Engineer: A helical tyrosine, just past a glycine-leucine-serine loop, marks this site on the HigA family addiction module antidote protein from Cyanobacteriota.

The target sequence is: MEDTLPRNPHVGEILQYEFLEELDISVNSLADCLRLPYLSMQQIIQCKAPMTADVDLRLCRYFGLSDGYFLRLHYAYELMEAKRNLGDILRQIVPITALH

The starting 75-residue minibinder is: MSQEELVRELGRAVLRDGRIGEAEYESIKKAIENAEKLSEEEKERLLKVFLRYLESGSSEAAKKEVEKALDDILG

Backbone model:
Amino acid sequence: MEDTLPRNPHVGEILQYEFLEELDISVNSLADCLRLPYLSMQQIIQCKAPMTADVDLRLCRYFGLSDGYFLRLHYAYELMEAKRNLGDILRQIVPITALH
Amino acid sequence: MSQEELVRELGRAVLRDGRIGEAEYESIKKAIENAEKLSEEEKERLLKVFLRYLESGSSEAAKKEVEKALDDILG
Repeated sequence: MEDTLPRNPHVGEILQYEFLEELDISVNSLADCLRLPYLSMQQIIQCKAPMTADVDLRLCRYFGLSDGYFLRLHYAYELMEAKRNLGDILRQIVPITALH
Repeated sequence: MSQEELVRELGRAVLRDGRIGEAEYESIKKAIENAEKLSEEEKERLLKVFLRYLESGSSEAAKKEVEKALDDILG
């Protein structure tokens, strides 16, 4: 049934495709509007840096979203990547409810 | 960018998050009200489904109503 893993989009990918491209906003214009260094914004868009609370708050203010919107997307990405990387290690951890 | 595009993208954002808060609802409402290419009937339908999504605590049923309305009106 499942022979490949589902897409796990990084928050930078979501920001690029779901916001910037759809609304015709450049990374440079976004950085200016957010009052952030262009290079800092570029690294998040390029999936080279994690979403921080500082950036999330600026993005949410700009787009009119609730605090933490982009942090939640970032953490969802991190959790799925970690699950994929840990694999059998997680299965070797015995839940406290299963200990006798 | 047009207000119709903004409604579509903010709507997609709350669907992706699986939740809508008062901040998102107010932002979407303003974009709908400013979307001059939408008929009054289309605006009313969009406002109704987003309000239901907010008031239901982001229920799956209300989420599907939002999805349907976005596809029909702005898809």

Analyst: All structures and binding effects here are computed predictions, not experimental measurements.

Engineer: The first candidate combines G21->D, in the binder's loop, with A23->K in helix 2. How does it fare?

Analyst: Predicted binding is improved, making this the incumbent, the design that subsequent edits build on. A23 only grazes the target's loop, whereas K23 rests against target L65 and hydrogen-bonds to its backbone. Binder L10 also gains contact with L65. D21, like the glycine, hardly meets target S66. The contacts point toward the lysine, but neither edit is tested alone.

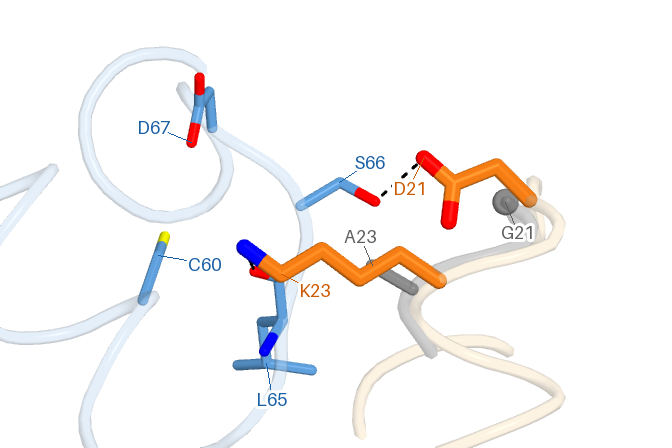
A23->K and G21->D near target C60, L65, S66 and D67, with old side chains gray, new ones orange and target residues blue. Throughout, dashed lines are the polar contacts of just the one model drawn; the discussion ignores those that don't recur across predictions.

Engineer: What about R8->I in helix 1?

Analyst: The calculation disfavors it. R8 forms a salt bridge with target E22, while the shorter, uncharged isoleucine finds no lasting contact.

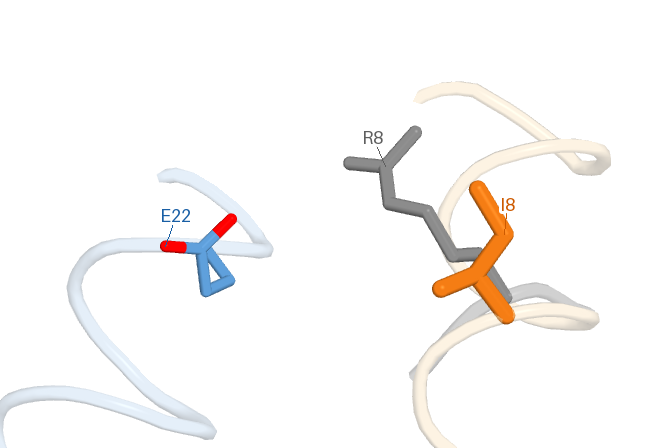
R8->I beside target E22.

Engineer: And E24->M in helix 2?

Analyst: Predicted binding is greatly reduced. Methionine still lies against target L65 and S66, but loses glutamate's hydrogen bonds to the S66 side chain and backbone. Keeping a long side chain there without those bonds may be the cost.

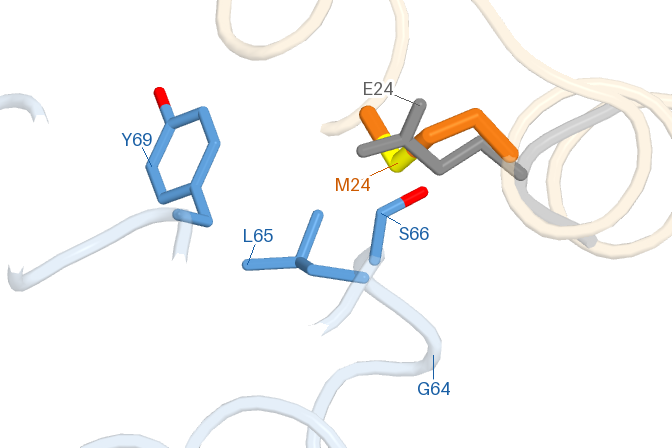
E24->M with target G64, L65, S66 and Y69.

Engineer: Suppose L10->V in helix 1 accompanies R19->L in the loop?

Analyst: That pair is strongly disfavored by the calculation. In the incumbent, L10 touches target L65, and R19 leans on target R72 despite their like charges. The candidate has no reliable bound arrangement, so its contacts cannot show which edit matters.

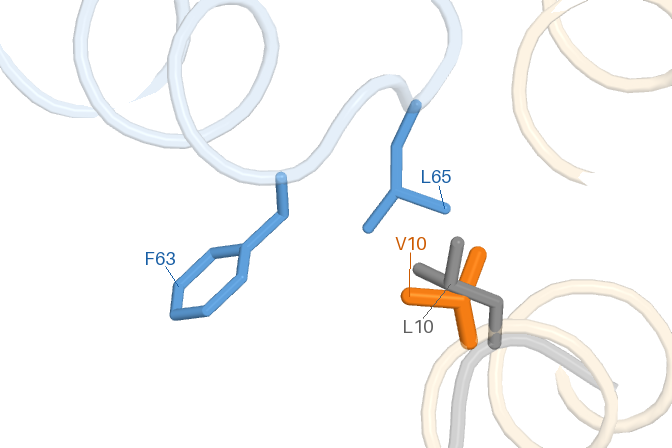
L10->V near target F63 and L65.

Engineer: How about E5->K in helix 1 with E24->A?

Analyst: Together they are predicted to boost binding greatly, and both enter the incumbent. E5 only brushes target E22 and L23, while K5 makes a salt bridge with target D24, plausibly suiting this acidic stretch. A24 gives up the hydrogen bonds to target S66, but binder D21 now settles against that serine, and binder M1 against target I25. Alanine may leave room that methionine does not, though the edits' shares are unknown.

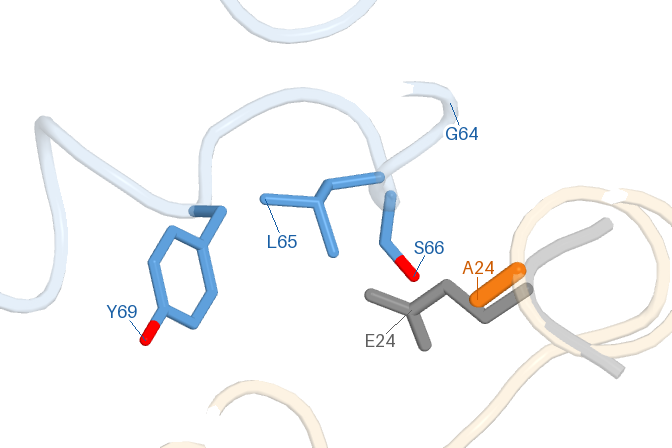
E24->A with target G64, L65, S66 and Y69.

Engineer: What does S27->H do in helix 2?

Analyst: It sharply reduces predicted binding. Both residues touch target G64, but only serine hydrogen-bonds to its backbone. A small hydroxyl probably fits this close approach better than a ring.

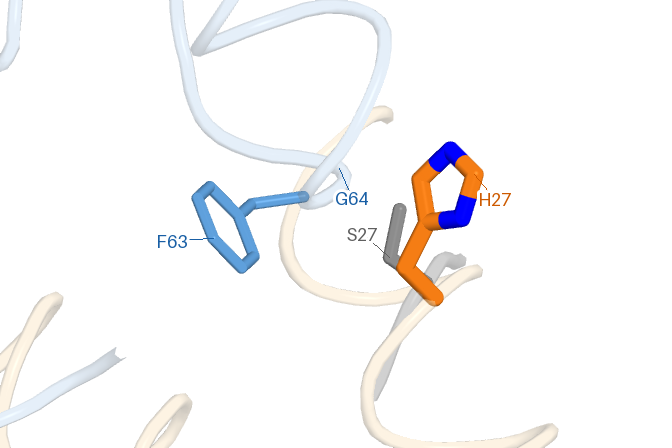
S27->H beside target F63 and G64.

Engineer: And D17->E in helix 1?

Analyst: The calculation strongly disfavors it. Either acid contacts target Y69 and forms a salt bridge with target R72. However, binder R19 loses its contact with R72, and binder D21 with target S66. The extra methylene may unsettle the neighboring binder loop.

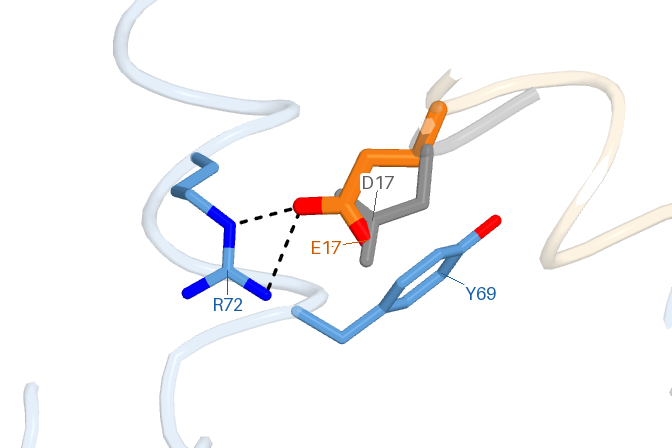
D17->E with target Y69 and R72.

Engineer: What happens with R19->W and K23->E together?

Analyst: Predicted binding is much reduced. W19 lies against target S66 and R72, removing a like-charge pairing. But K23, which in this incumbent also forms a salt bridge with target D67, gives way to an acid beside that acid. Its contacts with target L65 vanish, as does binder A13's backbone hydrogen bond to target Y69.

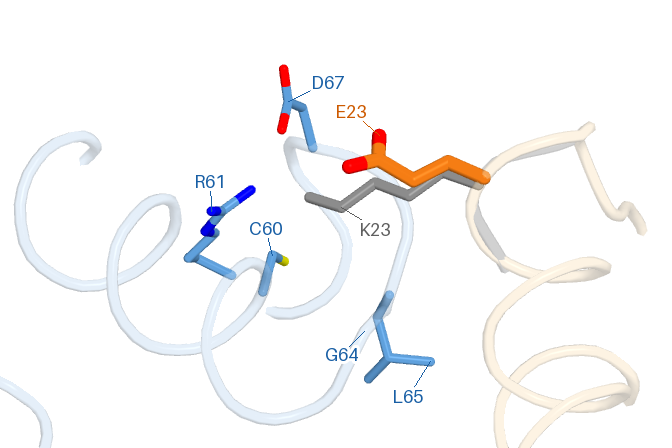
K23->E near target G64, L65 and D67.

Engineer: And K23->E alone?

Analyst: It is predicted to diminish binding, though less than the pair. Again, the L65 contacts and D67 salt bridge on the target give way to likely repulsion. The comparison suggests that tryptophan at binder position 19 adds a penalty, at least alongside E23.

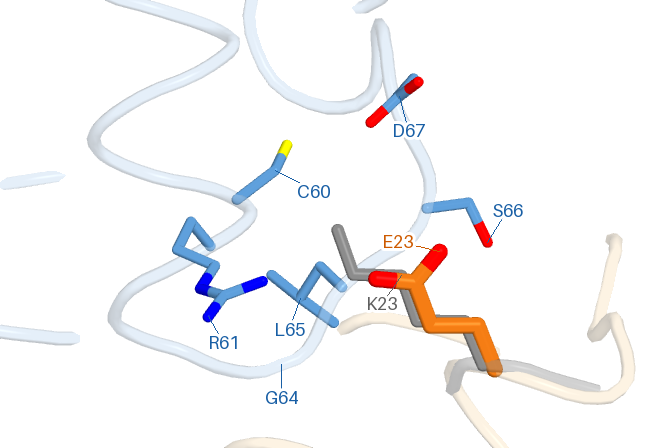
K23->E with target L65, S66 and D67.

Engineer: What if the edit is K23->L?

Analyst: Predicted binding is greatly reduced. Leucine touches target G64 and L65 but cannot supply lysine's hydrogen bond or salt bridge, and binder D21 slips off target S66. Both substitutions suggest that the amino group matters, although the contacts do not fully explain why leucine fares worse than glutamate.

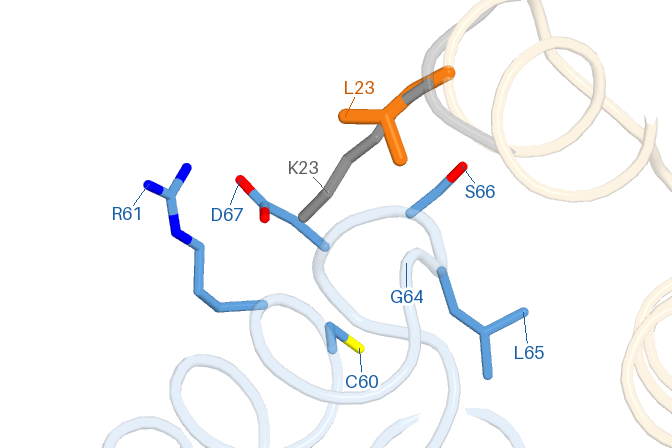
K23->L with target G64, L65, S66 and D67.

Engineer: How does A24->E with S27->A compare?

Analyst: This candidate is disfavored by the calculation. E24 regains its hydrogen bonds to target S66, while binder D21 loses its own hydrogen bond and packing there, so the two acids may compete. A27 still touches target G64 but lacks the hydroxyl to bond with its backbone. Either edit could be responsible.

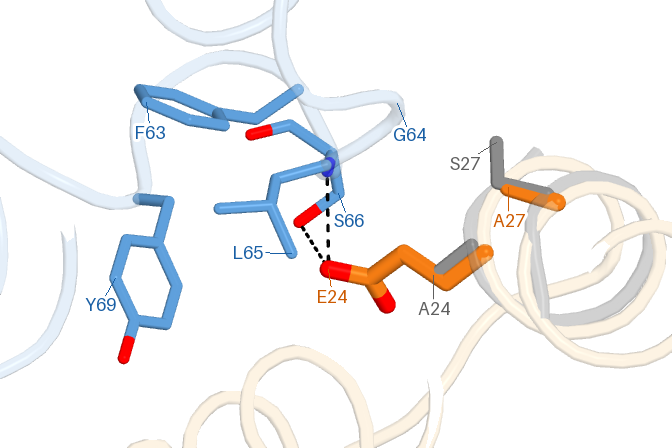
A24->E and S27->A along target F63, G64, L65 and S66.

Engineer: What about R8->Y and R16->N, both in helix 1?

Analyst: They are predicted to diminish binding. The salt bridges from R8 to target E22 and from R16 to target E18 both disappear. R16 also lies along target I14 and L73, whereas the short asparagine only skims Y69 and L73. Y8 finds no stable partner, and binder M1 leaves target I25.

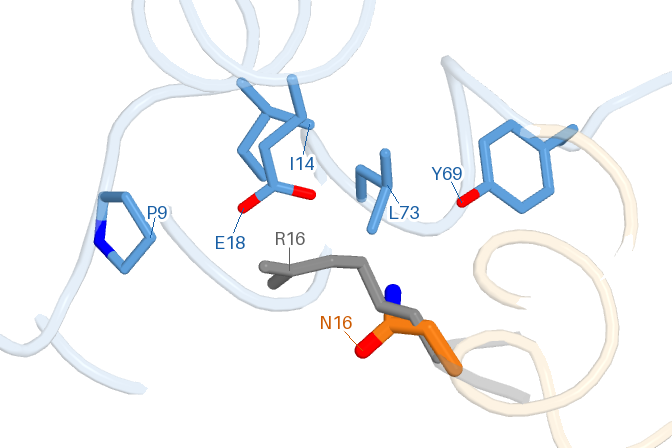
R16->N among target I14, E18, Y69 and L73.

Engineer: And L10->Q paired with K23->E?

Analyst: Predicted binding is reduced. Q10 trades leucine's nonpolar contacts with target F63 and L65 for a hydrogen bond to the F63 backbone, while E23 again faces target D67. Binder A13 and S27 lose their hydrogen bonds, and M1 its contact with target I25. Since K23->E is disfavored alone, glutamine's effect is unclear.

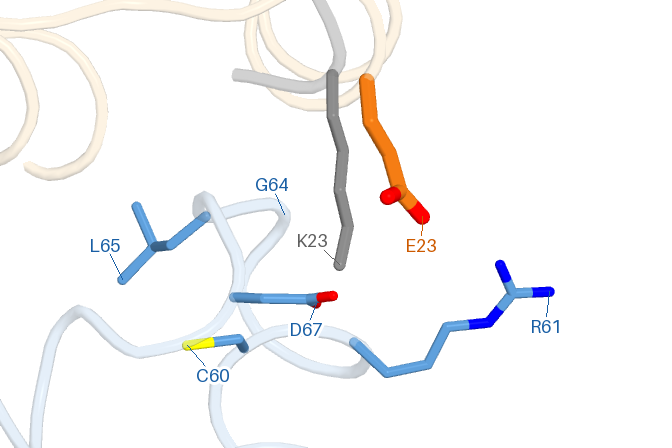
K23->E beside target G64, L65 and D67.

Engineer: What does E9->V do in helix 1?

Analyst: The calculation favors it, and it joins the incumbent. E9 touches target E22 and L23, placing its charge close to that of E22. Valine keeps both contacts and adds target F19. Relief of repulsion and a better nonpolar fit probably both contribute.

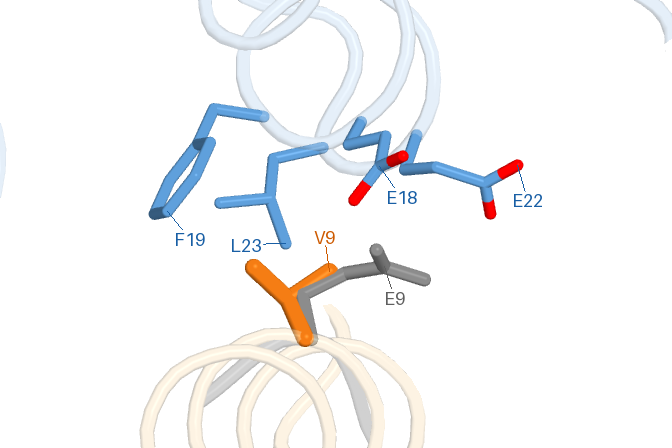
E9->V with target E18, F19, E22 and L23.

Engineer: How about V9->L with V14->S, in the same helix?

Analyst: Predicted binding is reduced. L9 retains target F19 and L23 but loses E22, and S14 lacks valine's faint contact with target L65. Binder M1 and A13 also come away from target I25 and L65, respectively. The helix may sit differently, through either edit.

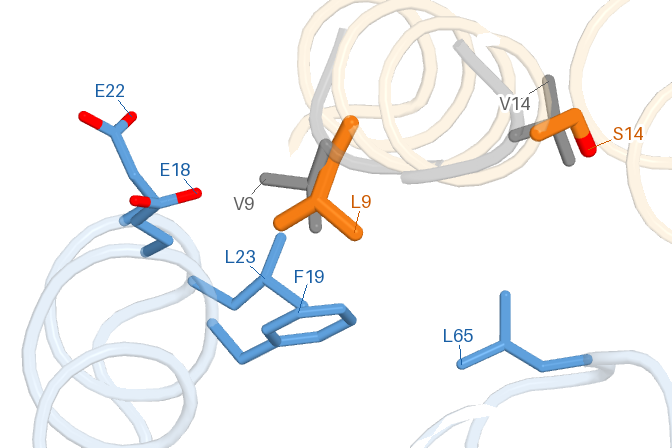
V9->L and V14->S with target F19, E22, L23 and L65.

Engineer: And K5->R with A24->V?

Analyst: Predicted binding is essentially unchanged, so the incumbent stays. K5 by now only grazes target E22 and L23, whereas R5 hydrogen-bonds to the E22 backbone. V24 adds contact with target L65 and S66. These gains may be offset as binder A13 and D21 lose packing on those same residues and K23 loses its salt bridge to target D67.

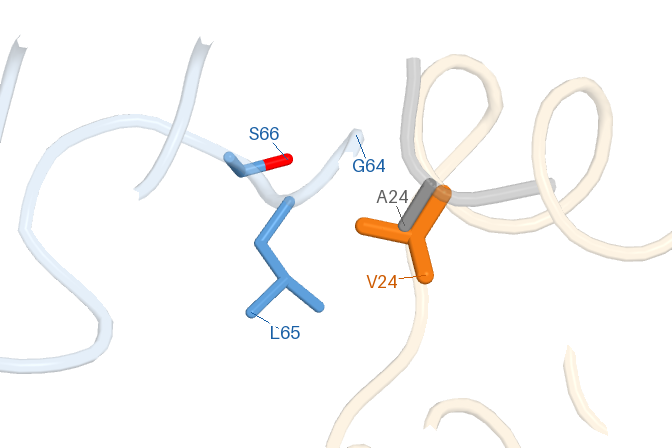
A24->V beside target G64, L65 and S66.

Engineer: What about L6->E in helix 1 together with D17->E?

Analyst: The pair is predicted to diminish binding severely. L6 rests on target L23, which the charged replacement scarcely reaches. E17 keeps its own partners, but binder R19 and D21 again lose their packing, as does M1. D17->E carries a large penalty alone, so the cost of E6 cannot be separated.

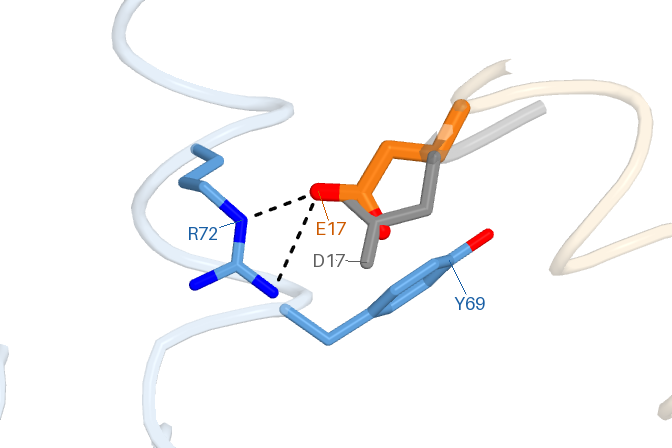
D17->E near target Y69 and R72.

Engineer: Which design comes out best overall?

Analyst: The incumbent carrying E5->K, E9->V, G21->D, A23->K and E24->A. Its predicted binding is greatly improved over the start, and its interface is modelled with confidence.

Its sequence is: MSQEKLVRVLGRAVLRDGRIDEKAYESIKKAIENAEKLSEEEKERLLKVFLRYLESGSSEAAKKEVEKALDDILG

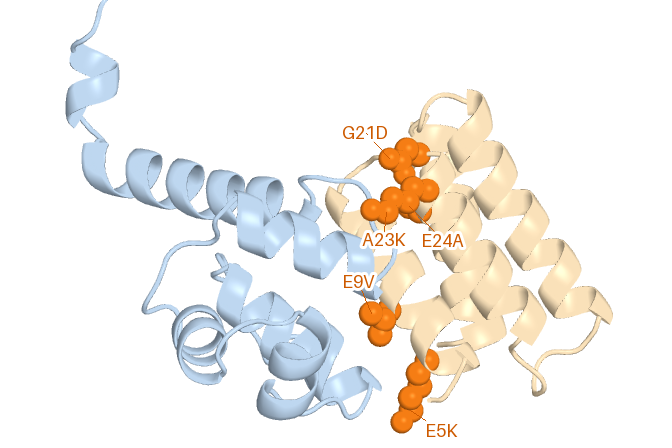
The whole final complex, with the target pale blue, the binder pale orange and side chains that differ from the start as orange spheres.

Engineer: So what does this target want from a binder?

Analyst: Along helix 1, the predictions favor a nonpolar face: binder L6, V9, L10 and A13 cover target F19, L23, F63, L65 and Y69, though only position 9 is tested alone. Complementary charges border it, with binder R8, R16 and D17 meeting target E22, E18 and R72, respectively.

At the target's loop, they favor well-placed polar groups: binder K23 for the L65 backbone and D67, S27 for the G64 backbone, and D21 for S66. Paired edits also support keeping binder R19, a basic residue at position 5 and a small one at 24.

On the binder, the predictions argue against acids at 9 or 23, isoleucine at 8, leucine at 23, methionine at 24 and histidine at 27. They also disfavor lengthening D17 to glutamate, even though its salt bridge survives.